Target, a GNAT-family acetyltransferase from Cytophagales: MKQLVYTTLHGPQEIKQLLALQQRNLPVNISTSEAHEQGFVTVEHDFELMQAMNSTEAHIIAKDGDTVVGYCLVMLESFQDRIPVLQPMFDLFGNLSYRQKPLSDYCFFVMGQVCIDKAYRGQGVFDGMYAQLGQVYGSKYDFVVTEVATRNQRSIKAHARVGFQLLHQYTDPRGEAWDIILWDF

Starting nanobody: QVQLVESGGGLVQAGDSLRLSCAASGRTFEYQSMGWFRQALGKEREFVAVINWDGGRTYYTDSVKGRFTISRDNAKNTVYLQMNSLKPEDTAVYYCARVYAIYPDGSNQERYAAYWGQGTQVTVSS

Backbone model:
Amino acid sequence: MKQLVYTTLHGPQEIKQLLALQQRNLPVNISTSEAHEQGFVTVEHDFELMQAMNSTEAHIIAKDGDTVVGYCLVMLESFQDRIPVLQPMFDLFGNLSYRQKPLSDYCFFVMGQVCIDKAYRGQGVFDGMYAQLGQVYGSKYDFVVTEVATRNQRSIKAHARVGFQLLHQYTDPRGEAWDIILWDF
Amino acid sequence: QVQLVESGGGLVQAGDSLRLSCAASGRTFEYQSMGWFRQALGKEREFVAVINWDGGRTYYTDSVKGRFTISRDNAKNTVYLQMNSLKPEDTAVYYCARVYAIYPDGSNQERYAAYWGQGTQVTVSS
Repeated sequence: MKQLVYTTLHGPQEIKQLLALQQRNLPVNISTSEAHEQGFVTVEHDFELMQAMNSTEAHIIAKDGDTVVGYCLVMLESFQDRIPVLQPMFDLFGNLSYRQKPLSDYCFFVMGQVCIDKAYRGQGVFDGMYAQLGQVYGSKYDFVVTEVATRNQRSIKAHARVGFQLLHQYTDPRGEAWDIILWDF
Repeated sequence: QVQLVESGGGLVQAGDSLRLSCAASGRTFEYQSMGWFRQALGKEREFVAVINWDGGRTYYTDSVKGRFTISRDNAKNTVYLQMNSLKPEDTAVYYCARVYAIYPDGSNQERYAAYWGQGTQVTVSS
């Protein structure tokens, strides 16, 4: 059993490693079978945006020694203009309720992207990173929100295991169906 | 605040080459991904090429692949677009912009763009 460290992202070298991991998992760089089973990232962020988000609220990483092998991006709504891939979801927040209150009555953040190095999949890294995310942010925020393609049943099941519940379903402008899911800390 | 200034446009003949430059002001250029976009008269602005922040990856719209090359010189805070084998269809105002993220197939790439320059006109006569 690997002894991985789950922590917050701290410096520029870890940002560079996160971005390299993101790049390796772009659709052009993974098989169709791999994309279906493990998910994929759709965009390649620049260093400055990644650093700006991390400086506001730190991302969660999994490390094997000094090597970043997984991450969860922590994204505040204040960054929505710079994360247009999530804009359809951000646009819906003003119209959503949770426990019979508007979403705006709560303090929450978005997990914008989760990614795990291929060599480390199936080893509990997903659950370990979410456990760390809950430990770091669970006393400051009411819940975390993310979205998963409705067709991505593996990701839906993995998030349900963590404690995410369905908040809303929608179809984006490109015709893709999404589940907006929420994990109440 | 970053400012972007394009230069190098002009009137050329079909088949000619032209090199555009985009000078960036500000201290964070080397951490920013950059792109070139163009707008022909009466049309929407469209993606042409993007280069990631460290220069290791580039992506192009299909109509310019093999003819145009984006590059960057971080020491000079400059992005270039080398345009070879120019066609009348390449006639447009060319804009440089920062891109917060690169969408590898180029779709909707302009949505990630900000801090647009003033543009430089390229006219290709047949």

The site centers on a target loop, T42 to D46, and the helical residues F47, E48 and L49 that follow it. Target K16, L19, Q23 and L26 form one flank, and R82 to V85 the other. The nanobody, numbered sequentially along its chain, meets the acidic E44, D46 and E48 with both side-chain and backbone hydrogen bonds. All structures and outcomes here come from computation, and no affinity has been measured. Each variant is compared with the reference, the best design so far, and substitutions always refer to the binder.

The first variant is Q32→L + R57→S + N108→D. Binder Q32 hydrogen-bonds to target E48, R57 lies against target Q23 and forms a salt bridge with E44, and N108 grazes target R174. The combination is predicted to be tolerated, with no clear change, so the reference stays. L32 still packs on E48, and S57 hydrogen-bonds to E44. Binder T28 loses E48 while Y59 gains a bond to E44, so gains and losses may cancel.

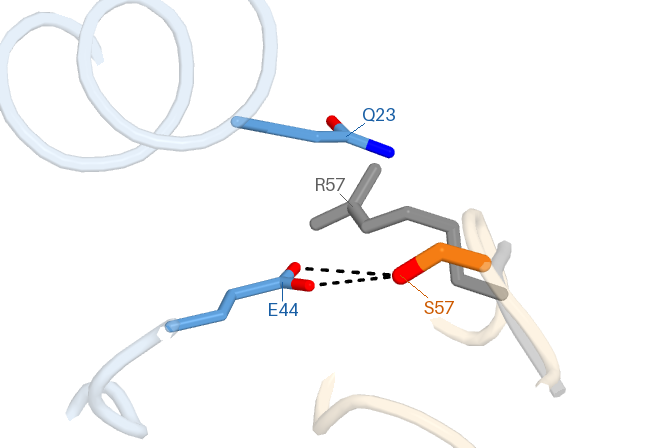
R57→S beside target Q23 and E44, with the old side chain gray, the new one orange and target residues blue. The close-ups each come from a single predicted structure, whose polar contacts are dashed; the text goes by what most predictions agree on, which may be fewer bonds.

In V99→T + Y100→G, the valine only brushes target D46, whereas the tyrosine pairs its backbone with D46 and rests on target L49 and R82. This is computed to be strongly unfavorable, and no reliable binding pose emerges. Glycine removes the ring and loosens the backbone, either of which could unsettle CDR3.

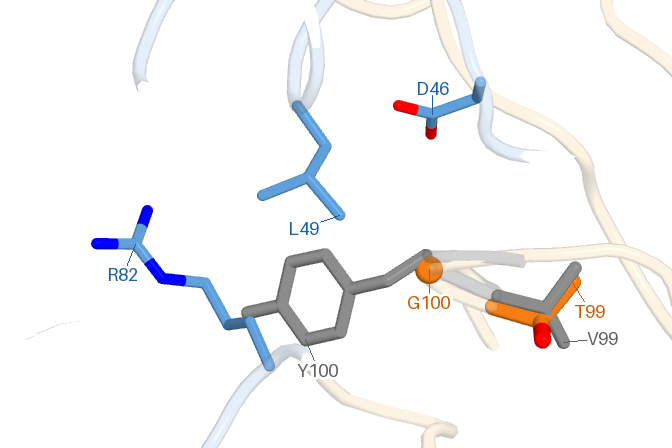
V99→T + Y100→G laid onto the reference pose, with target D46, L49 and R82.

Y59→A + Y100→V replaces the same tyrosine along with Y59, which lightly touches target L26 and E44. The pair is predicted to be severely damaging, again leaving the pose uncertain. Valine is hydrophobic but probably too short to span L49 and R82, though losing the ring at 59 may also matter.

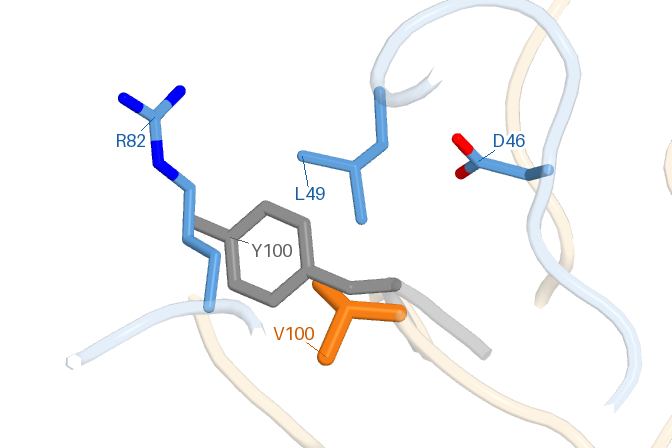
Y100→V laid onto the reference pose, with target D46, L49 and R82.

N52→K + W53→R alters CDR2, where N52 hydrogen-bonds to target E44 and W53 lies across target K16, L19, D46 and F47. The result is computed to be highly unfavorable, with no dependable pose. Positive charges might seem suited to an acidic site, but arginine probably cannot replace the broad indole face, and it would sit near the target's positive K16.

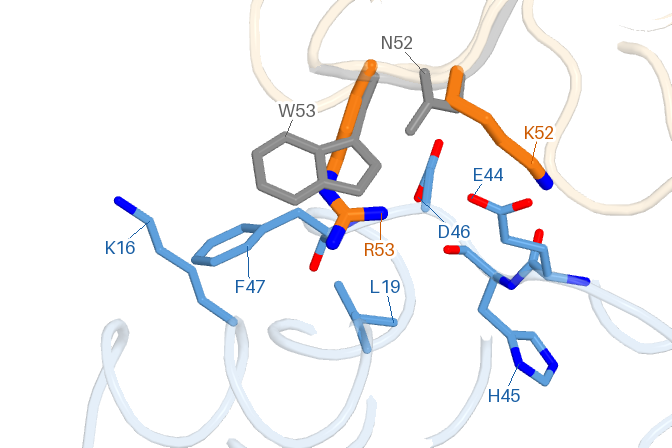
N52→K + W53→R laid onto the reference pose, with target K16, L19 and E44 to F47.

Y100→E + I102→F + Y103→L changes the CDR3 stretch that follows the central target loop. Y100 covers target L49 and R82, I102 pairs its backbone with target E44, and Y103 packs on target T42 and V43. The variant is predicted to be very damaging. Both backbone pairings survive, L103 keeps the old packing partners, and E100 forms a salt bridge with R82. However, the packing at 100 disappears, and binder R98 now lies close to the like-charged R82. A salt bridge seems a poor exchange for the ring.

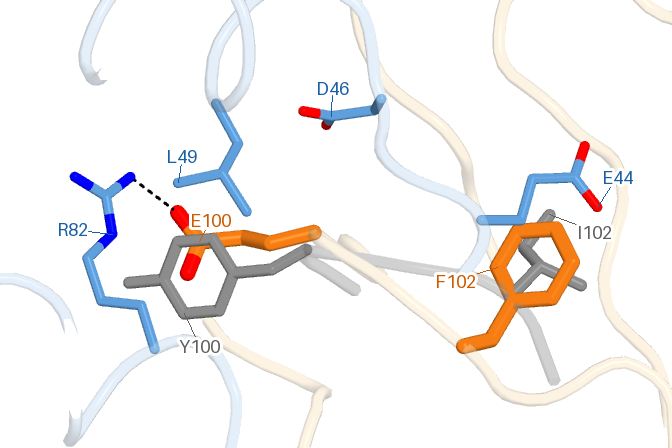
Y100→E + I102→F with target E44, D46, L49 and R82.

Y59→P + Y112→R removes a light contact with target L26 and E44, together with a tyrosine that packs on target V43 and P84 and hydrogen-bonds to the V85 backbone. Computed to be strongly unfavorable, the variant has no trustworthy pose. Arginine is likely a poor match for that nonpolar patch, and proline could distort the binder strand carrying it.

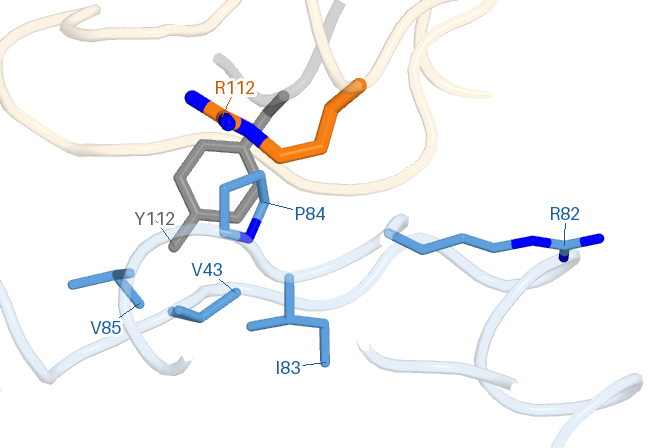
Y112→R with target V43 and R82 to V85.

In W53→I + I102→S + N108→G, the original residues supply packing around target L19 and F47, a backbone pairing with target E44, and a glancing contact with target R174. Replacing them is predicted to be severely damaging, and the binder cannot be placed with confidence. Isoleucine offers less surface than tryptophan, while serine and glycine may leave CDR3 too flexible.

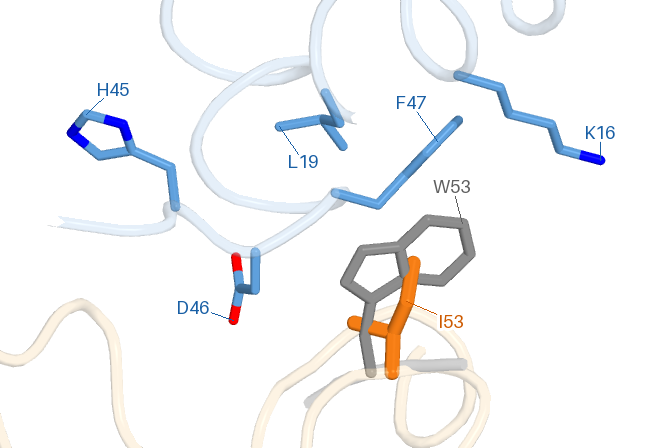
W53→I laid onto the reference pose, with target K16, L19 and H45 to F47.

A101→W + I102→R changes an alanine tucked against target V43 and H45, and its neighbor, which is backbone-bonded to target E44. This is computed to be highly unfavorable and yields no convincing pose. Where two backbones run so close together, there is plausibly no room for tryptophan.

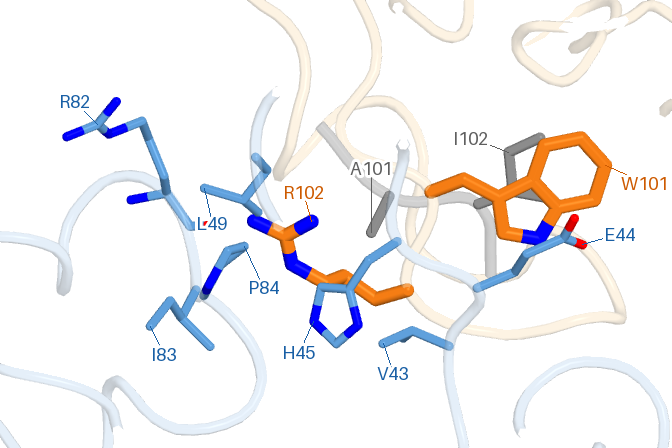
A101→W + I102→R laid onto the reference pose, with target V43 to H45, L49 and R82 to P84.

Next is T28→I + Y31→W + Y112→H. Binder T28 hydrogen-bonds to target E48, Y31 meets target F47 and E48 through both backbone and packing, and Y112 bridges target V43, P84 and V85. The set is predicted to be damaging. I28 packs on E48 without the hydrogen bond, and W31 keeps its backbone bonds but packs only on F47. H112 retains just P84, probably because it lacks tyrosine's reach.

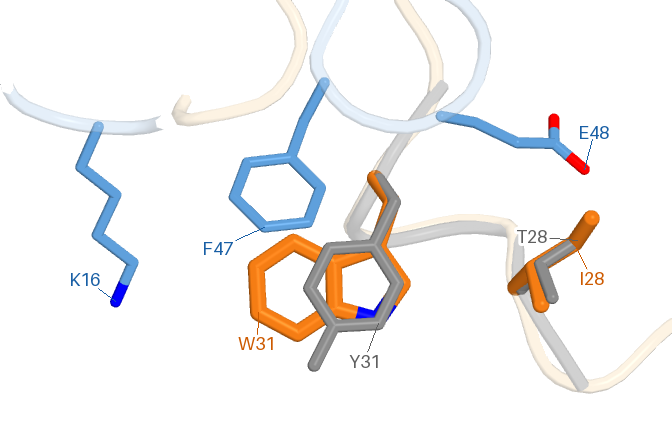
T28→I + Y31→W with target K16, F47 and E48.

Y31→E + R57→S + R111→K replaces the ring on target F47 and E48, the salt bridge to target E44, and an arginine resting on target P84. It is computed to be favorable and becomes the reference. E31 preserves the backbone bonds and packing despite its like charge near E48, S57 hydrogen-bonds to E44, and K111 stays on P84. Neither the ring at 31 nor the salt bridge at 57 appears necessary, but the contacts do not explain the gain.

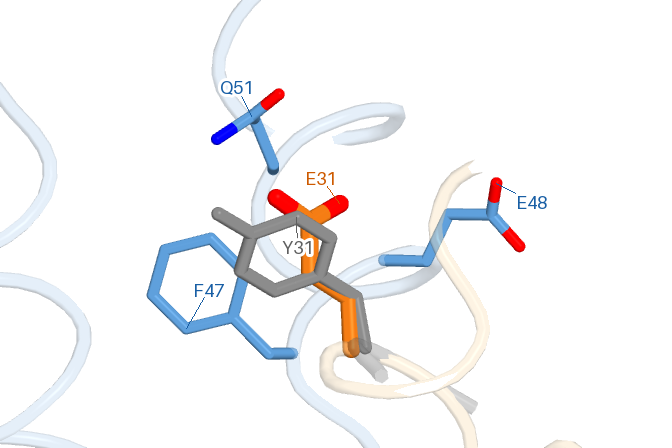
Y31→E with target F47, E48 and Q51.

W53→Y + R98→F changes the tryptophan on target K16, L19, D46 and F47, and an arginine that forms salt bridges with target D46 and E48. The prediction is that this is severely damaging, with no reliable pose. Phenylalanine cannot balance those two carboxylates, and tyrosine may cover too little of the tryptophan's patch.

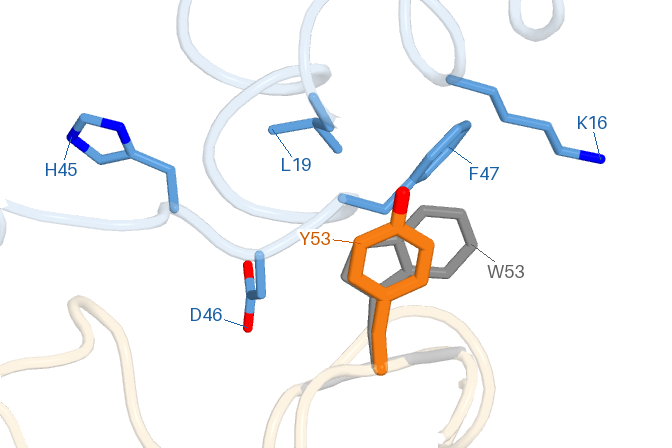
W53→Y laid onto the reference pose, with target K16, L19 and H45 to F47.

Q32→L + G56→S exchanges a glutamine hydrogen-bonded to target E48 and a glycine with no consistent target contact. The pair is predicted to be advantageous and is carried forward. L32 packs on E48, S56 adds a hydrogen bond to target Q23, and binder E31 no longer crowds the charge of E48, although binder T28 loses its bond there. Q32→L was also part of the neutral first variant, so the serine is a plausible contributor, but the backgrounds differ.

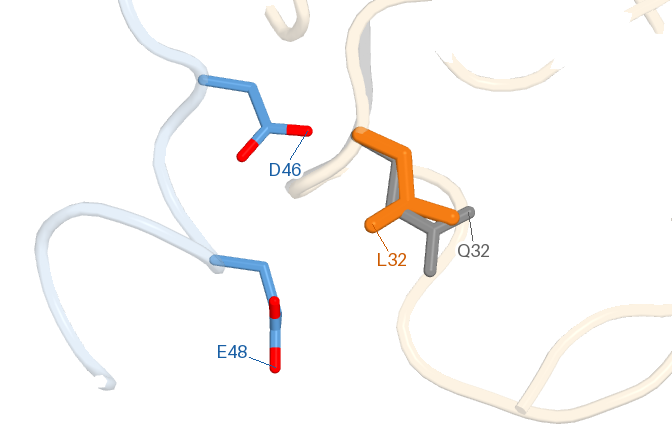
Q32→L with target D46 and E48.

In T28→R + E31→F, the threonine now has no stable contact, while the glutamate bonds to and packs on target F47 and E48. This variant is computed to be unfavorable. R28 reaches target Q51 with a hydrogen bond, and F31 keeps the backbone bonds but, like W31 earlier, loses packing on E48. That loss may outweigh a new bond at the rim.

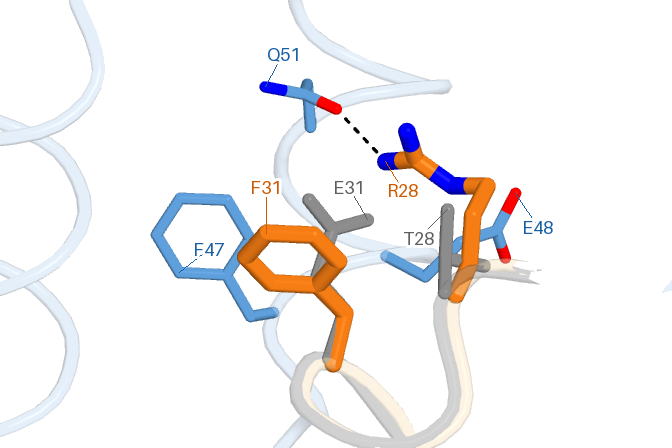
T28→R + E31→F with target F47, E48 and Q51.

Y100→K + Y103→E puts charges in place of rings that cover target L49 and R82, and target T42, V43 and V85, respectively. The exchange is predicted to be damaging. K100 keeps only the backbone pairing with target D46. E103 stays on V85 and forms a salt bridge with target R174, but binder A101 loses its packing on target V43 and H45. As with E100, a new ion pair apparently fails to repay lost packing.

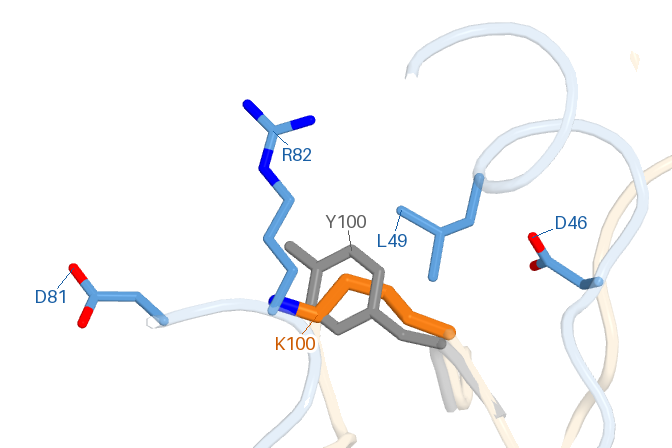
Y100→K with target D46, L49, D81 and R82.

L32→I + Y100→L swaps the leucine on target E48 for its isomer and replaces the tyrosine on target D46, L49 and R82. The outcome is computed to be strongly unfavorable. I32 still packs on E48, but L100 makes only faint contacts and loses the backbone pairing with D46, while binder Y112 loses target V43. Hydrophobicity alone seems insufficient at 100, where the flat ring may help hold the loop in register.

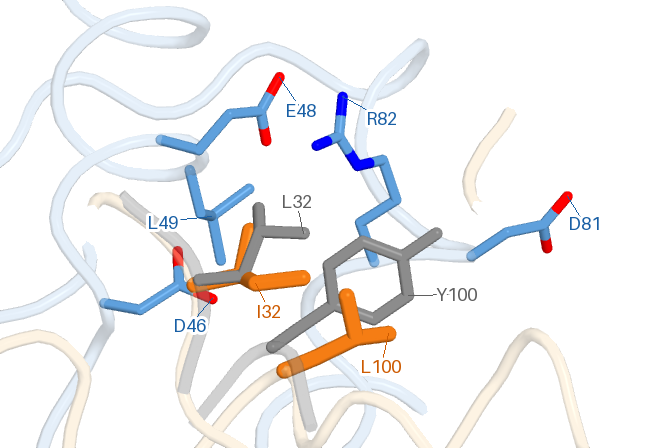
L32→I + Y100→L with target D46, E48, L49, D81 and R82.

E31→Y + S33→Q restores the original residue against target F47 and E48 and enlarges a serine that shares a backbone-mediated hydrogen bond with target D46. It is predicted to be very damaging, and no credible pose remains. Because Y31 was compatible with the starting pose, the likelier cause is glutamine crowding the space near D46.

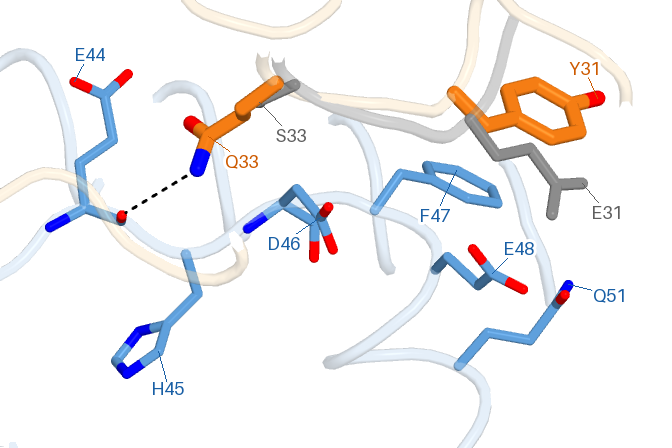
E31→Y + S33→Q laid onto the reference pose, with target E44 to E48 and Q51.

Y59→F + Y103→V removes the hydroxyl from a ring that skims target L26, V28 and E44, and shrinks the residue on target T42, V43 and V85. This is computed to be favorable and gives a new reference. F59 now packs on target V28, while V103 only grazes T42 and V43. A wholly nonpolar ring may sit better against V28, and the ring at 103 appears dispensable, though the two effects are not separated.

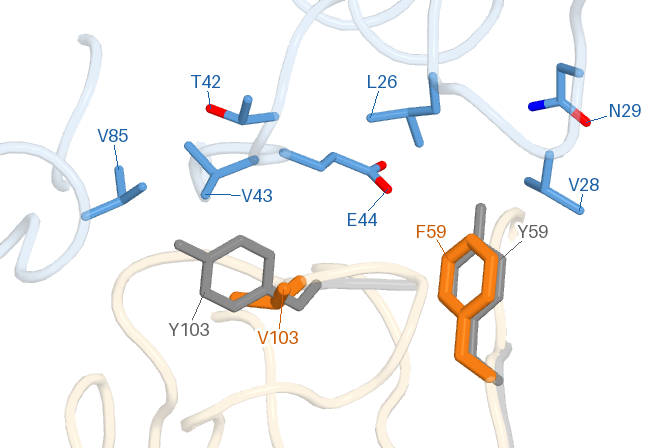
Y59→F + Y103→V with target L26, V28, N29, T42 to E44 and V85.

The best design overall carries Y31→E + Q32→L + G56→S + R57→S + Y59→F + Y103→V + R111→K. It is predicted to be far more advantageous than the start, and its interface is modelled with confidence.

Final nanobody: QVQLVESGGGLVQAGDSLRLSCAASGRTFEELSMGWFRQALGKEREFVAVINWDGSSTFYTDSVKGRFTISRDNAKNTVYLQMNSLKPEDTAVYYCARVYAIVPDGSNQEKYAAYWGQGTQVTVSS

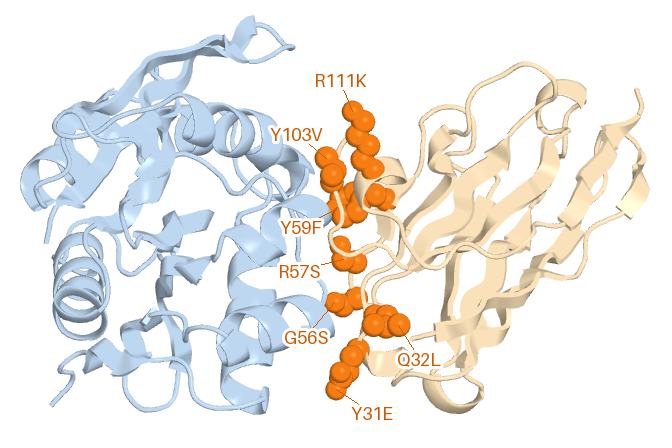
The final complex, target pale blue and binder pale orange, with side chains that differ from the start as orange spheres.

For this target, the predictions favor a binder that keeps its backbone hydrogen bonds to the E44 to E48 stretch, made through binder positions 31, 100 and 102, along with the S33 bond to target D46. Around these, they favor binder W53 on target L19 and F47, Y100 against target R82, Y112 on target V43 and P84, and R98 balancing target D46 and E48. Binder positions 33 and 101 appear to need small side chains. Toward the edges, the preferred design has glutamate at 31, leucine at 32, small hydrogen-bonding residues at 52, 56 and 57, phenylalanine at 59 and valine at 103. The computed results argue against shrinking the rings at 53, 100 and 112, crowding the central target loop, or trading packing for a salt bridge. Since every variant combines substitutions, each single-position preference remains an inference.